Engineer: What surface of the target does the binder cover?

Analyst: The target is an adenine-specific methyltransferase, or possibly one domain of it. The binder, a nanobody, covers a helix near the start of the chain, an acidic loop and the helical stretch after it, and also reaches the tail. All structures and binding outcomes here are predicted, and none is measured.

Engineer: The target sequence is: MTPLKRARTARKWTLADVAARLAQLGDSIDSGNLSRVERGVQRASTTLAEKLSRVFDGEITEIHILYPERFTGASEAA

The starting nanobody is: QVQLVESGGGLVQAEGSLRLSCLVSGDSSNYLGIGWYRQAPGKQREFVARILSGGLIQYADSVRGRFTISKDNSKKTLYLQMGSLQPEDTAVYYCRLVADGIYWGQGTQVTVSS

Predicted starting complex, target first:
Amino acid sequence: MTPLKRARTARKWTLADVAARLAQLGDSIDSGNLSRVERGVQRASTTLAEKLSRVFDGEITEIHILYPERFTGASEAA
Amino acid sequence: QVQLVESGGGLVQAEGSLRLSCLVSGDSSNYLGIGWYRQAPGKQREFVARILSGGLIQYADSVRGRFTISKDNSKKTLYLQMGSLQPEDTAVYYCRLVADGIYWGQGTQVTVSS
């Protein structure tokens, strides 16, 4: 599960919820495109990555969004 | 099921130090972040510090340079070393984990007297 998907599902947000928050930051993206970015099938732009990081209050960074493959392994919080 | 238990709070004089602990029990695999929030009376809960998966550490501007977050995976414990404490740091401090959901501890009171 990519960091973006983990951040969204932990909050019980839909893709539409994320898209609406992006729209408040001036980035218009439909749920299909957002789904492809979330699954890592479509590359996020650096602008989208920055805005997504802001949507999640910095809890995911631009690196988490641009390079999700670096974070696919299981890890323990402590 | 994940449980978080904070400890280490107490009463301390201004300019003093405290170390908070958060014991993590249960399965915390696939975590996104773990950290500390605080809530002063009559105020909203605010971010203090966190460690993200991948190791990135973030601090609120109000605590940067005075607080240090760390963790010891062998002890399943998250720490917050608080230095140069001021009365405005008085709050209940909460441990927060984001994994398959969002988990909170019960909180530990920190009181800083002048």

Numbering runs sequentially along each chain, without an antibody scheme. What happens with serine 28 to alanine and glycine 33 to serine, both in CDR1?

Analyst: Computed binding goes up sharply, and this design becomes the parent sequence. Position 28 gives up its hydrogen bond to the backbone of target Ala77. Ser33 hydrogen-bonds to target Glu59, where glycine made no steady contact, and binder Asn30 gains a hydrogen bond to target Arg6. A hydroxyl suits a carboxylate, though the two mutations share the credit.

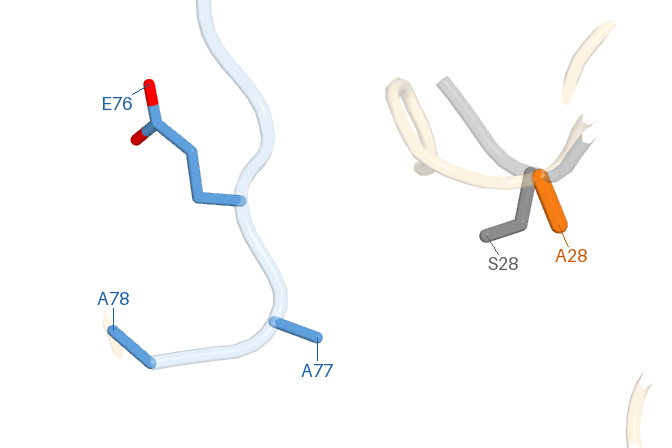
Serine 28 to alanine near target Glu76, Ala77 and Ala78, with the old side chain gray, the new one orange and target residues blue. Here and below, any dashes link polar atoms that lie close in one sampled model; only those that persist from model to model count as bonds in the text.

Engineer: What about leucine 32 to phenylalanine in CDR1, with arginine 50 to asparagine in CDR2?

Analyst: The modelled interface deteriorates badly, and the nanobody has no reliable placement. In the parent, Leu32 sits against target Pro3, Ala7 and Ile60, while Arg50 forms a salt bridge with Glu59 and a hydrogen bond to the Asp57 backbone. Asparagine lacks that charge and reach, but either mutation could be responsible.

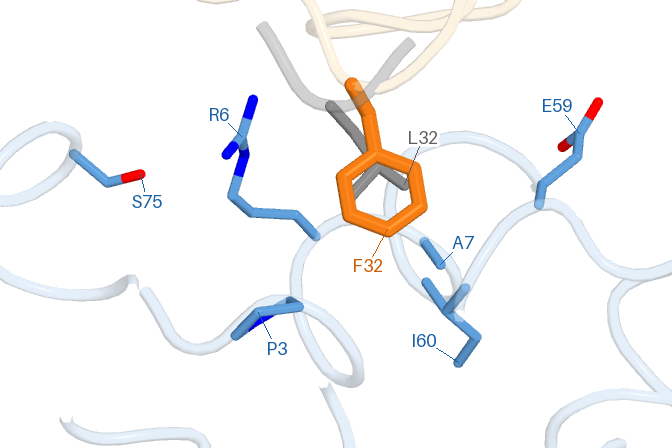
Leucine 32 to phenylalanine near target Pro3, Ala7 and Ile60.

Engineer: And serine 33 back to glycine, with glycine 54 to aspartate in CDR2?

Analyst: Computed binding drops steeply. The bond from position 33 to target Glu59 disappears. Asp54 presses against target Phe71, which glycine only grazed, and binder Leu52 and Ser53 lose their contacts with His64. A carboxylate is a poor partner for an aromatic face and may displace CDR2.

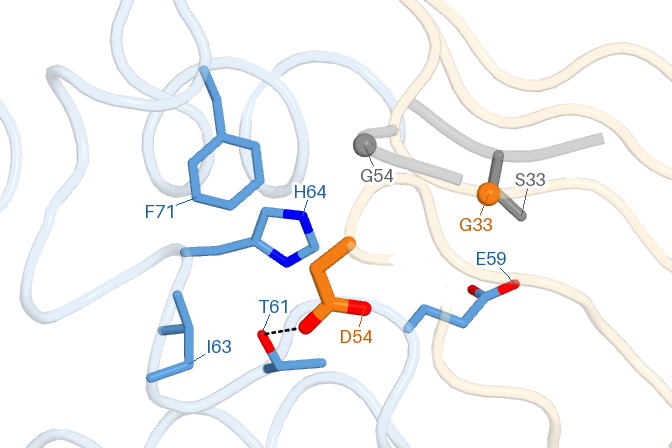
Glycine 54 to aspartate and serine 33 to glycine near target Glu59, His64 and Phe71.

Engineer: How does tyrosine 31 to phenylalanine fare, with glycine 101 to proline in CDR3?

Analyst: Computed binding goes down. Tyr31 only brushed target Arg6, whereas Phe31 makes a backbone hydrogen bond to it and lies against Glu76 and Ala77. Position 101 stays at the edge of Ala10. The contacts don't explain the decline, although proline may constrain the loop.

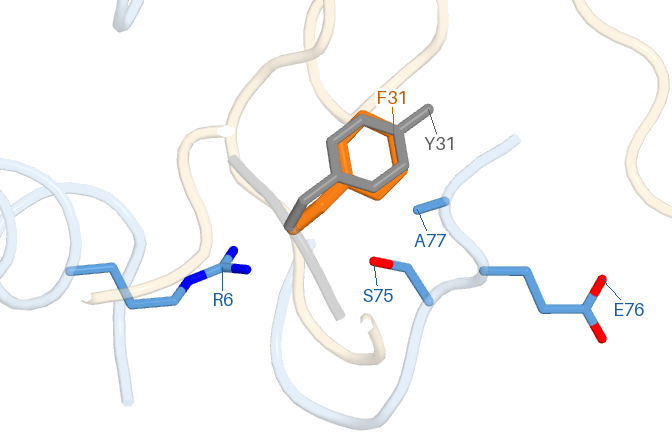
Tyrosine 31 to phenylalanine near target Arg6, Glu76 and Ala77.

Engineer: Suppose we take leucine 32 to glycine and, in CDR3, arginine 96 to threonine?

Analyst: There is a large fall in computed binding, with no trustworthy docking. Glycine removes the side chain that covered target Pro3, Ala7 and Ile60. Threonine cannot replace Arg96's salt bridge to Glu59, and removing a positive charge near target Arg11 evidently does not compensate.

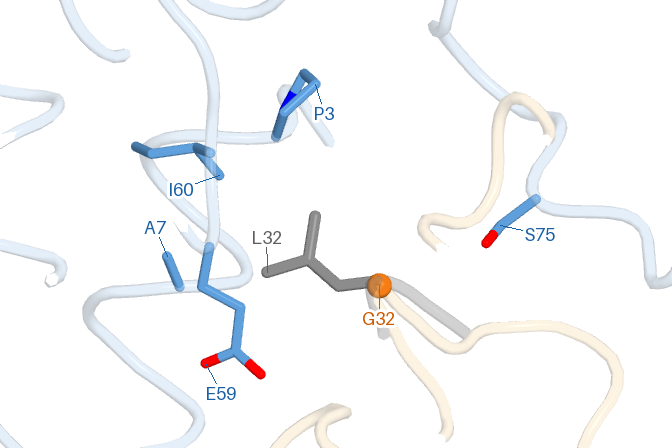
Leucine 32 to glycine, laid onto the parent's pose, near target Pro3, Ala7 and Ile60.

Engineer: What about arginine 50 to threonine, with isoleucine 102 to alanine in CDR3?

Analyst: The modelled interface deteriorates severely, leaving the binding position uncertain. Threonine is uncharged and probably too short for Arg50's bonds to the acidic loop. Alanine also trims the side chain that rested on target Ala10 and Arg11.

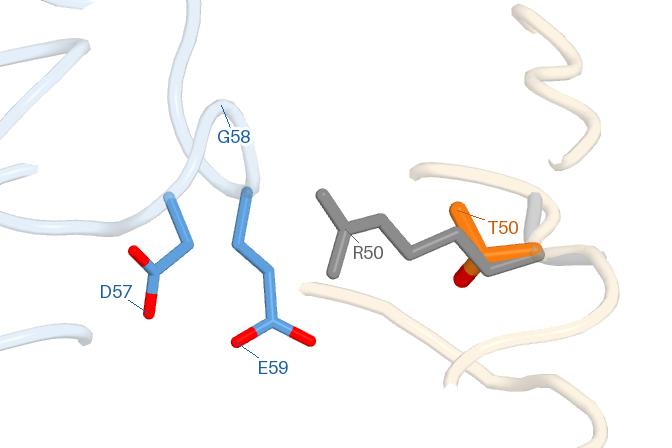
Arginine 50 to threonine, laid onto the parent's pose, near target Asp57, Gly58 and Glu59.

Engineer: And serine 53 to phenylalanine in CDR2, with glycine 101 to threonine?

Analyst: This design lowers computed binding. Position 53 keeps its backbone hydrogen bond to target His64 and adds contact with Phe71. Thr101 skims Lys12 as well as Ala10. Nothing obvious is lost, so the contacts leave the result unexplained.

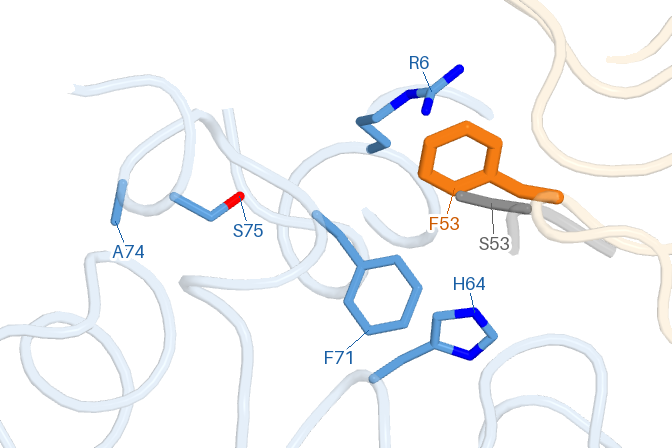
Serine 53 to phenylalanine near target His64 and Phe71.

Engineer: What comes of leucine 32 to lysine and isoleucine 102 to phenylalanine?

Analyst: Computed binding plunges, and no dependable arrangement emerges. Lysine would bring a charge into the nonpolar patch of target Pro3, Ala7 and Ile60, close to positive Arg6. The larger ring at 102 might also crowd Ala10 and Arg11.

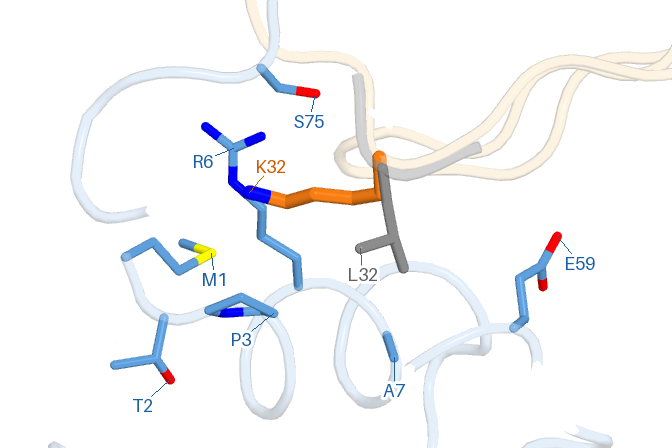
Leucine 32 to lysine, laid onto the parent's pose, near target Pro3, Arg6 and Ala7.

Engineer: How about leucine 32 to tryptophan and arginine 50 to tyrosine?

Analyst: The modelled interface deteriorates greatly, with no convincing placement. Tryptophan is hydrophobic but may be too bulky for leucine's spot, and tyrosine cannot form a salt bridge with target Glu59.

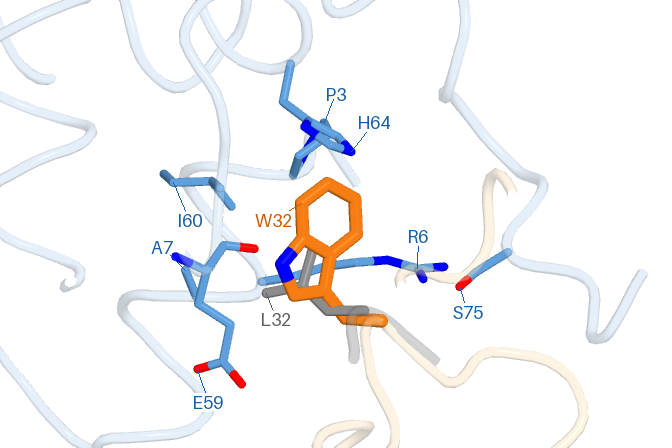
Leucine 32 to tryptophan, laid onto the parent's pose, near target Pro3, Ala7 and Ile60.

Engineer: What happens with tyrosine 31 to phenylalanine and, in CDR3, alanine 99 to leucine?

Analyst: The modelled interface improves, and both mutations enter the parent sequence. Positions 31 and 99 touch target Arg6 only lightly before and after, and 99 loses its slight contact with Ala10. Binder Leu32 now leans on Arg6, while Asn30 loses the bond it gained earlier. The benefit may be indirect. Phe31 also appeared in a weaker prediction with Pro101, so its companion mutation seems to matter.

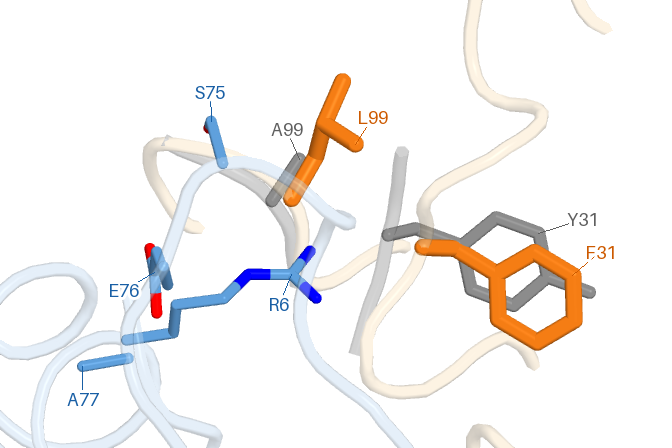
Tyrosine 31 to phenylalanine and alanine 99 to leucine, with target Arg6, Glu76 and Ala77.

Engineer: And serine 53 to leucine with leucine 56 to tyrosine, both in CDR2?

Analyst: Computed binding goes up, making this the parent sequence. Leu53 keeps the backbone bond to target His64 and nestles against Pro3, His64 and Phe71. Tyr56 lies against His64 and Phe71, where leucine merely grazed Thr61. Covering these rings plausibly helps, though Phe53 also reached Phe71 in a design that fared worse.

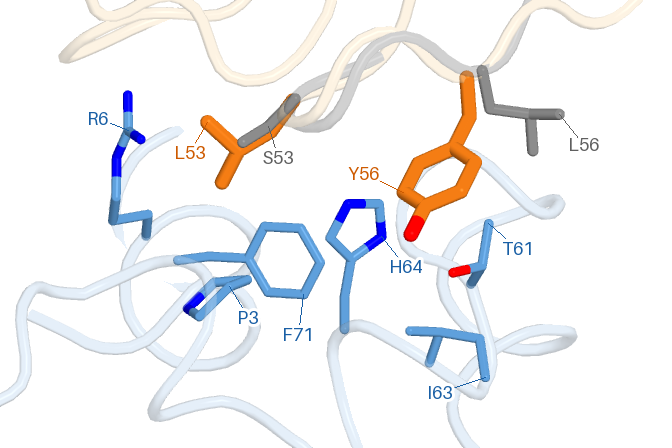
Serine 53 to leucine and leucine 56 to tyrosine near target Pro3, His64 and Phe71.

Engineer: What about phenylalanine 31 to alanine and glycine 101 to arginine?

Analyst: Computed binding is essentially unchanged, and the parent stays. Position 31 still just brushes target Arg6, and 101 brushes Ala10, although binder Leu53 loses contact with Pro3. Both positions look peripheral, and the ring at 31 appears dispensable.

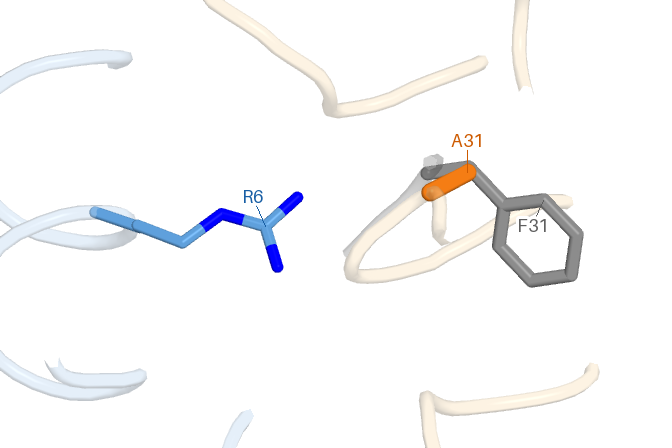
Phenylalanine 31 to alanine beside target Arg6.

Engineer: How does leucine 52 to phenylalanine in CDR2 fare, with arginine 96 to tyrosine?

Analyst: The modelled interface deteriorates heavily, and the nanobody's position becomes unreliable. Leu52 fitted against target Glu59 and His64, where a ring may be too large. Tyrosine also removes Arg96's charge pairing with Glu59.

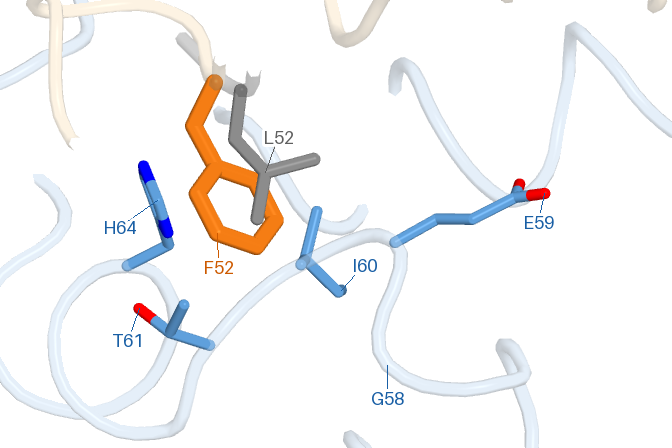
Leucine 52 to phenylalanine near target Glu59, Thr61 and His64.

Engineer: And serine 33 to alanine, with tyrosine 56 back to leucine?

Analyst: The modelled interface holds about level, so the parent is kept. Ala33 still touches target Glu59 without a hydrogen bond, and binder Tyr37 supplies one instead. Arg50 loses its salt bridge but bonds to the Gly58 backbone in place of binder Gln58. Leu56 gives up His64 and Phe71. Neither the hydroxyl at 33 nor the ring at 56 looks essential, which hints that Leu53 mattered more in the earlier gain.

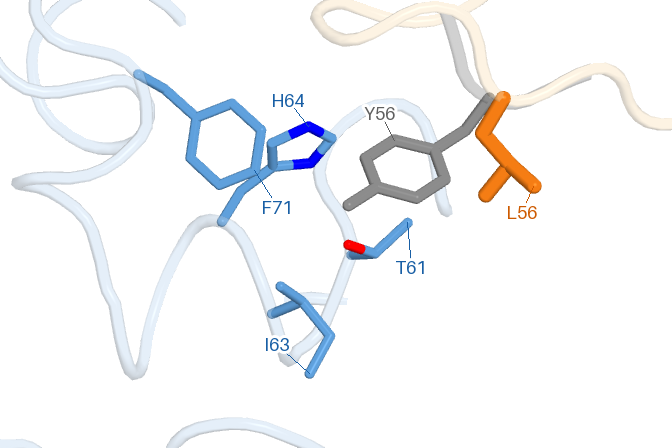
Tyrosine 56 to leucine near target Thr61, His64 and Phe71.

Engineer: What about glutamine 58 to asparagine in CDR2, with isoleucine 102 to arginine?

Analyst: Computed binding falls. The shorter Asn58 loses the hydrogen bond to the backbone of target Gly58. Arg102 presses against target Arg11, which isoleucine only skimmed in the current parent, and the like charges probably repel. Target Glu59 gains a bond from Tyr37 but loses Ser33's bond and Arg50's salt bridge.

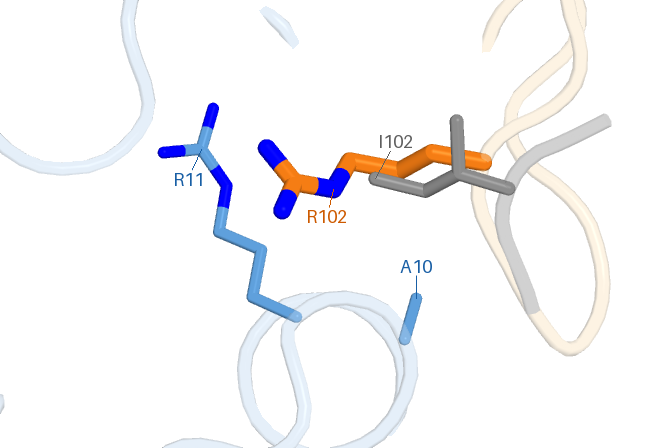
Isoleucine 102 to arginine near target Ala10 and Arg11.

Engineer: Suppose we take asparagine 30 to alanine in CDR1 and arginine 50 to glutamine?

Analyst: Computed binding goes down a long way. Ala30 preserves the hydrogen bond to target Arg6, which uses the binder's backbone. Gln50 hardly reaches Glu59 and loses both the salt bridge and the Asp57 bond, making it the likelier cause.

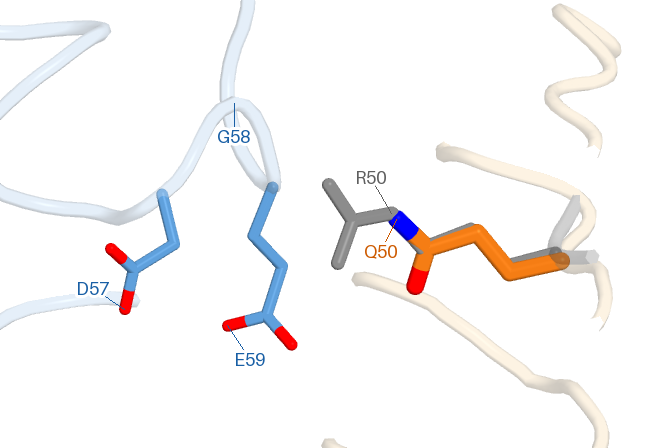
Arginine 50 to glutamine near target Asp57, Gly58 and Glu59.

Engineer: What comes of leucine 52 to proline and glycine 101 to tryptophan?

Analyst: The modelled interface deteriorates markedly. Pro52 keeps only faint contact with target Glu59 and His64. Binder Ser33 loses its hydrogen bond, and Leu53 its packing against Pro3 and His64, suggesting that CDR2 shifts. Trp101 gains contact with target Lys12, without rescuing the design.

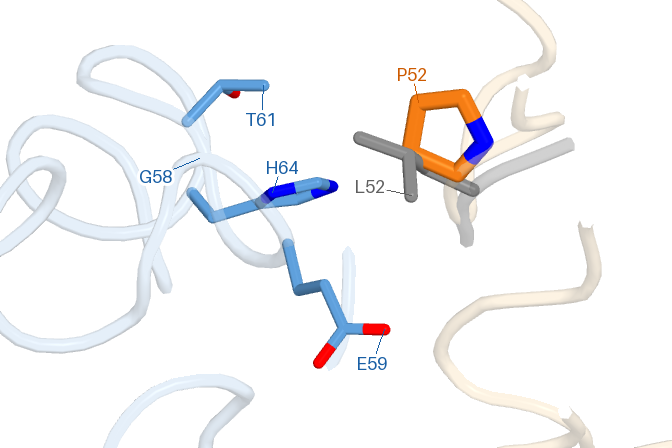
Leucine 52 to proline near target Glu59 and His64.

Engineer: And leucine 32 to phenylalanine with leucine 52 to glutamine?

Analyst: Computed binding declines sharply. Phe32 retains leucine's contacts with target Pro3, Arg6, Ala7 and Ile60, and binder Phe31 picks up Glu76. Gln52 trades packing against Glu59 and His64 for hydrogen bonds to the backbone of Gly58 and Glu59. That suggests polar bonds are a poor substitute for leucine's fit, though Phe32 may contribute to the loss.

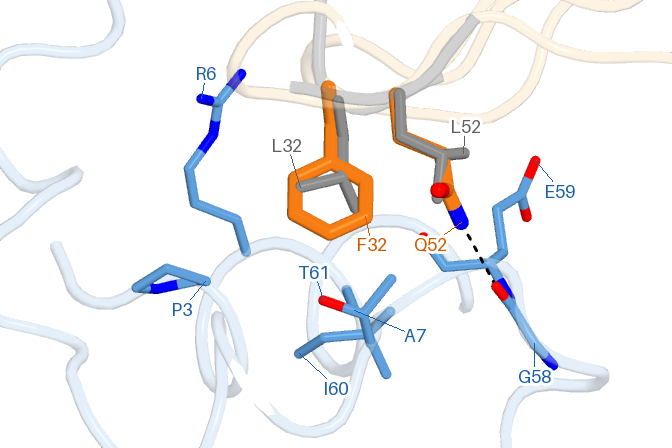
Leucine 32 to phenylalanine and leucine 52 to glutamine near target Pro3, Gly58, Glu59 and Ile60.

Engineer: Which design is best overall?

Analyst: The one carrying Ala28, Phe31, Ser33, Leu53, Tyr56 and Leu99. Its computed binding is far above the start's, and its interface is confidently predicted.

Its sequence is: QVQLVESGGGLVQAEGSLRLSCLVSGDASNFLSIGWYRQAPGKQREFVARILLGGYIQYADSVRGRFTISKDNSKKTLYLQMGSLQPEDTAVYYCRLVLDGIYWGQGTQVTVSS

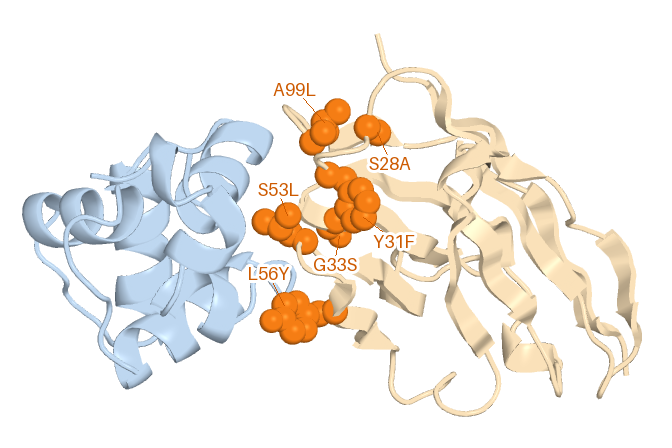
The whole final complex, with the target pale blue, the binder pale orange and side chains that differ from the start as orange spheres.

Engineer: What does this target want from a binder?

Analyst: The predictions favor positive and polar groups around target Glu59, flanked by well-fitted hydrophobic side chains. Binder Arg50 and Arg96 supply the charge, a small serine or alanine suits position 33, and Gln58 reaches the loop backbone. Leu32 covers target Pro3, Arg6, Ala7 and Ile60, Leu52 meets Glu59 and His64, and Leu53 spans Pro3, His64 and Phe71. Position 56 accepts tyrosine or leucine, and position 30 contributes through its backbone.

Every design replacing Leu32, Arg50, Leu52 or Arg96 has much lower computed binding, so the predictions favor keeping all four. They also argue against an acid beside target Phe71 or an added positive charge against Arg11. Because the mutations come in pairs, these preferences for single positions remain inferences.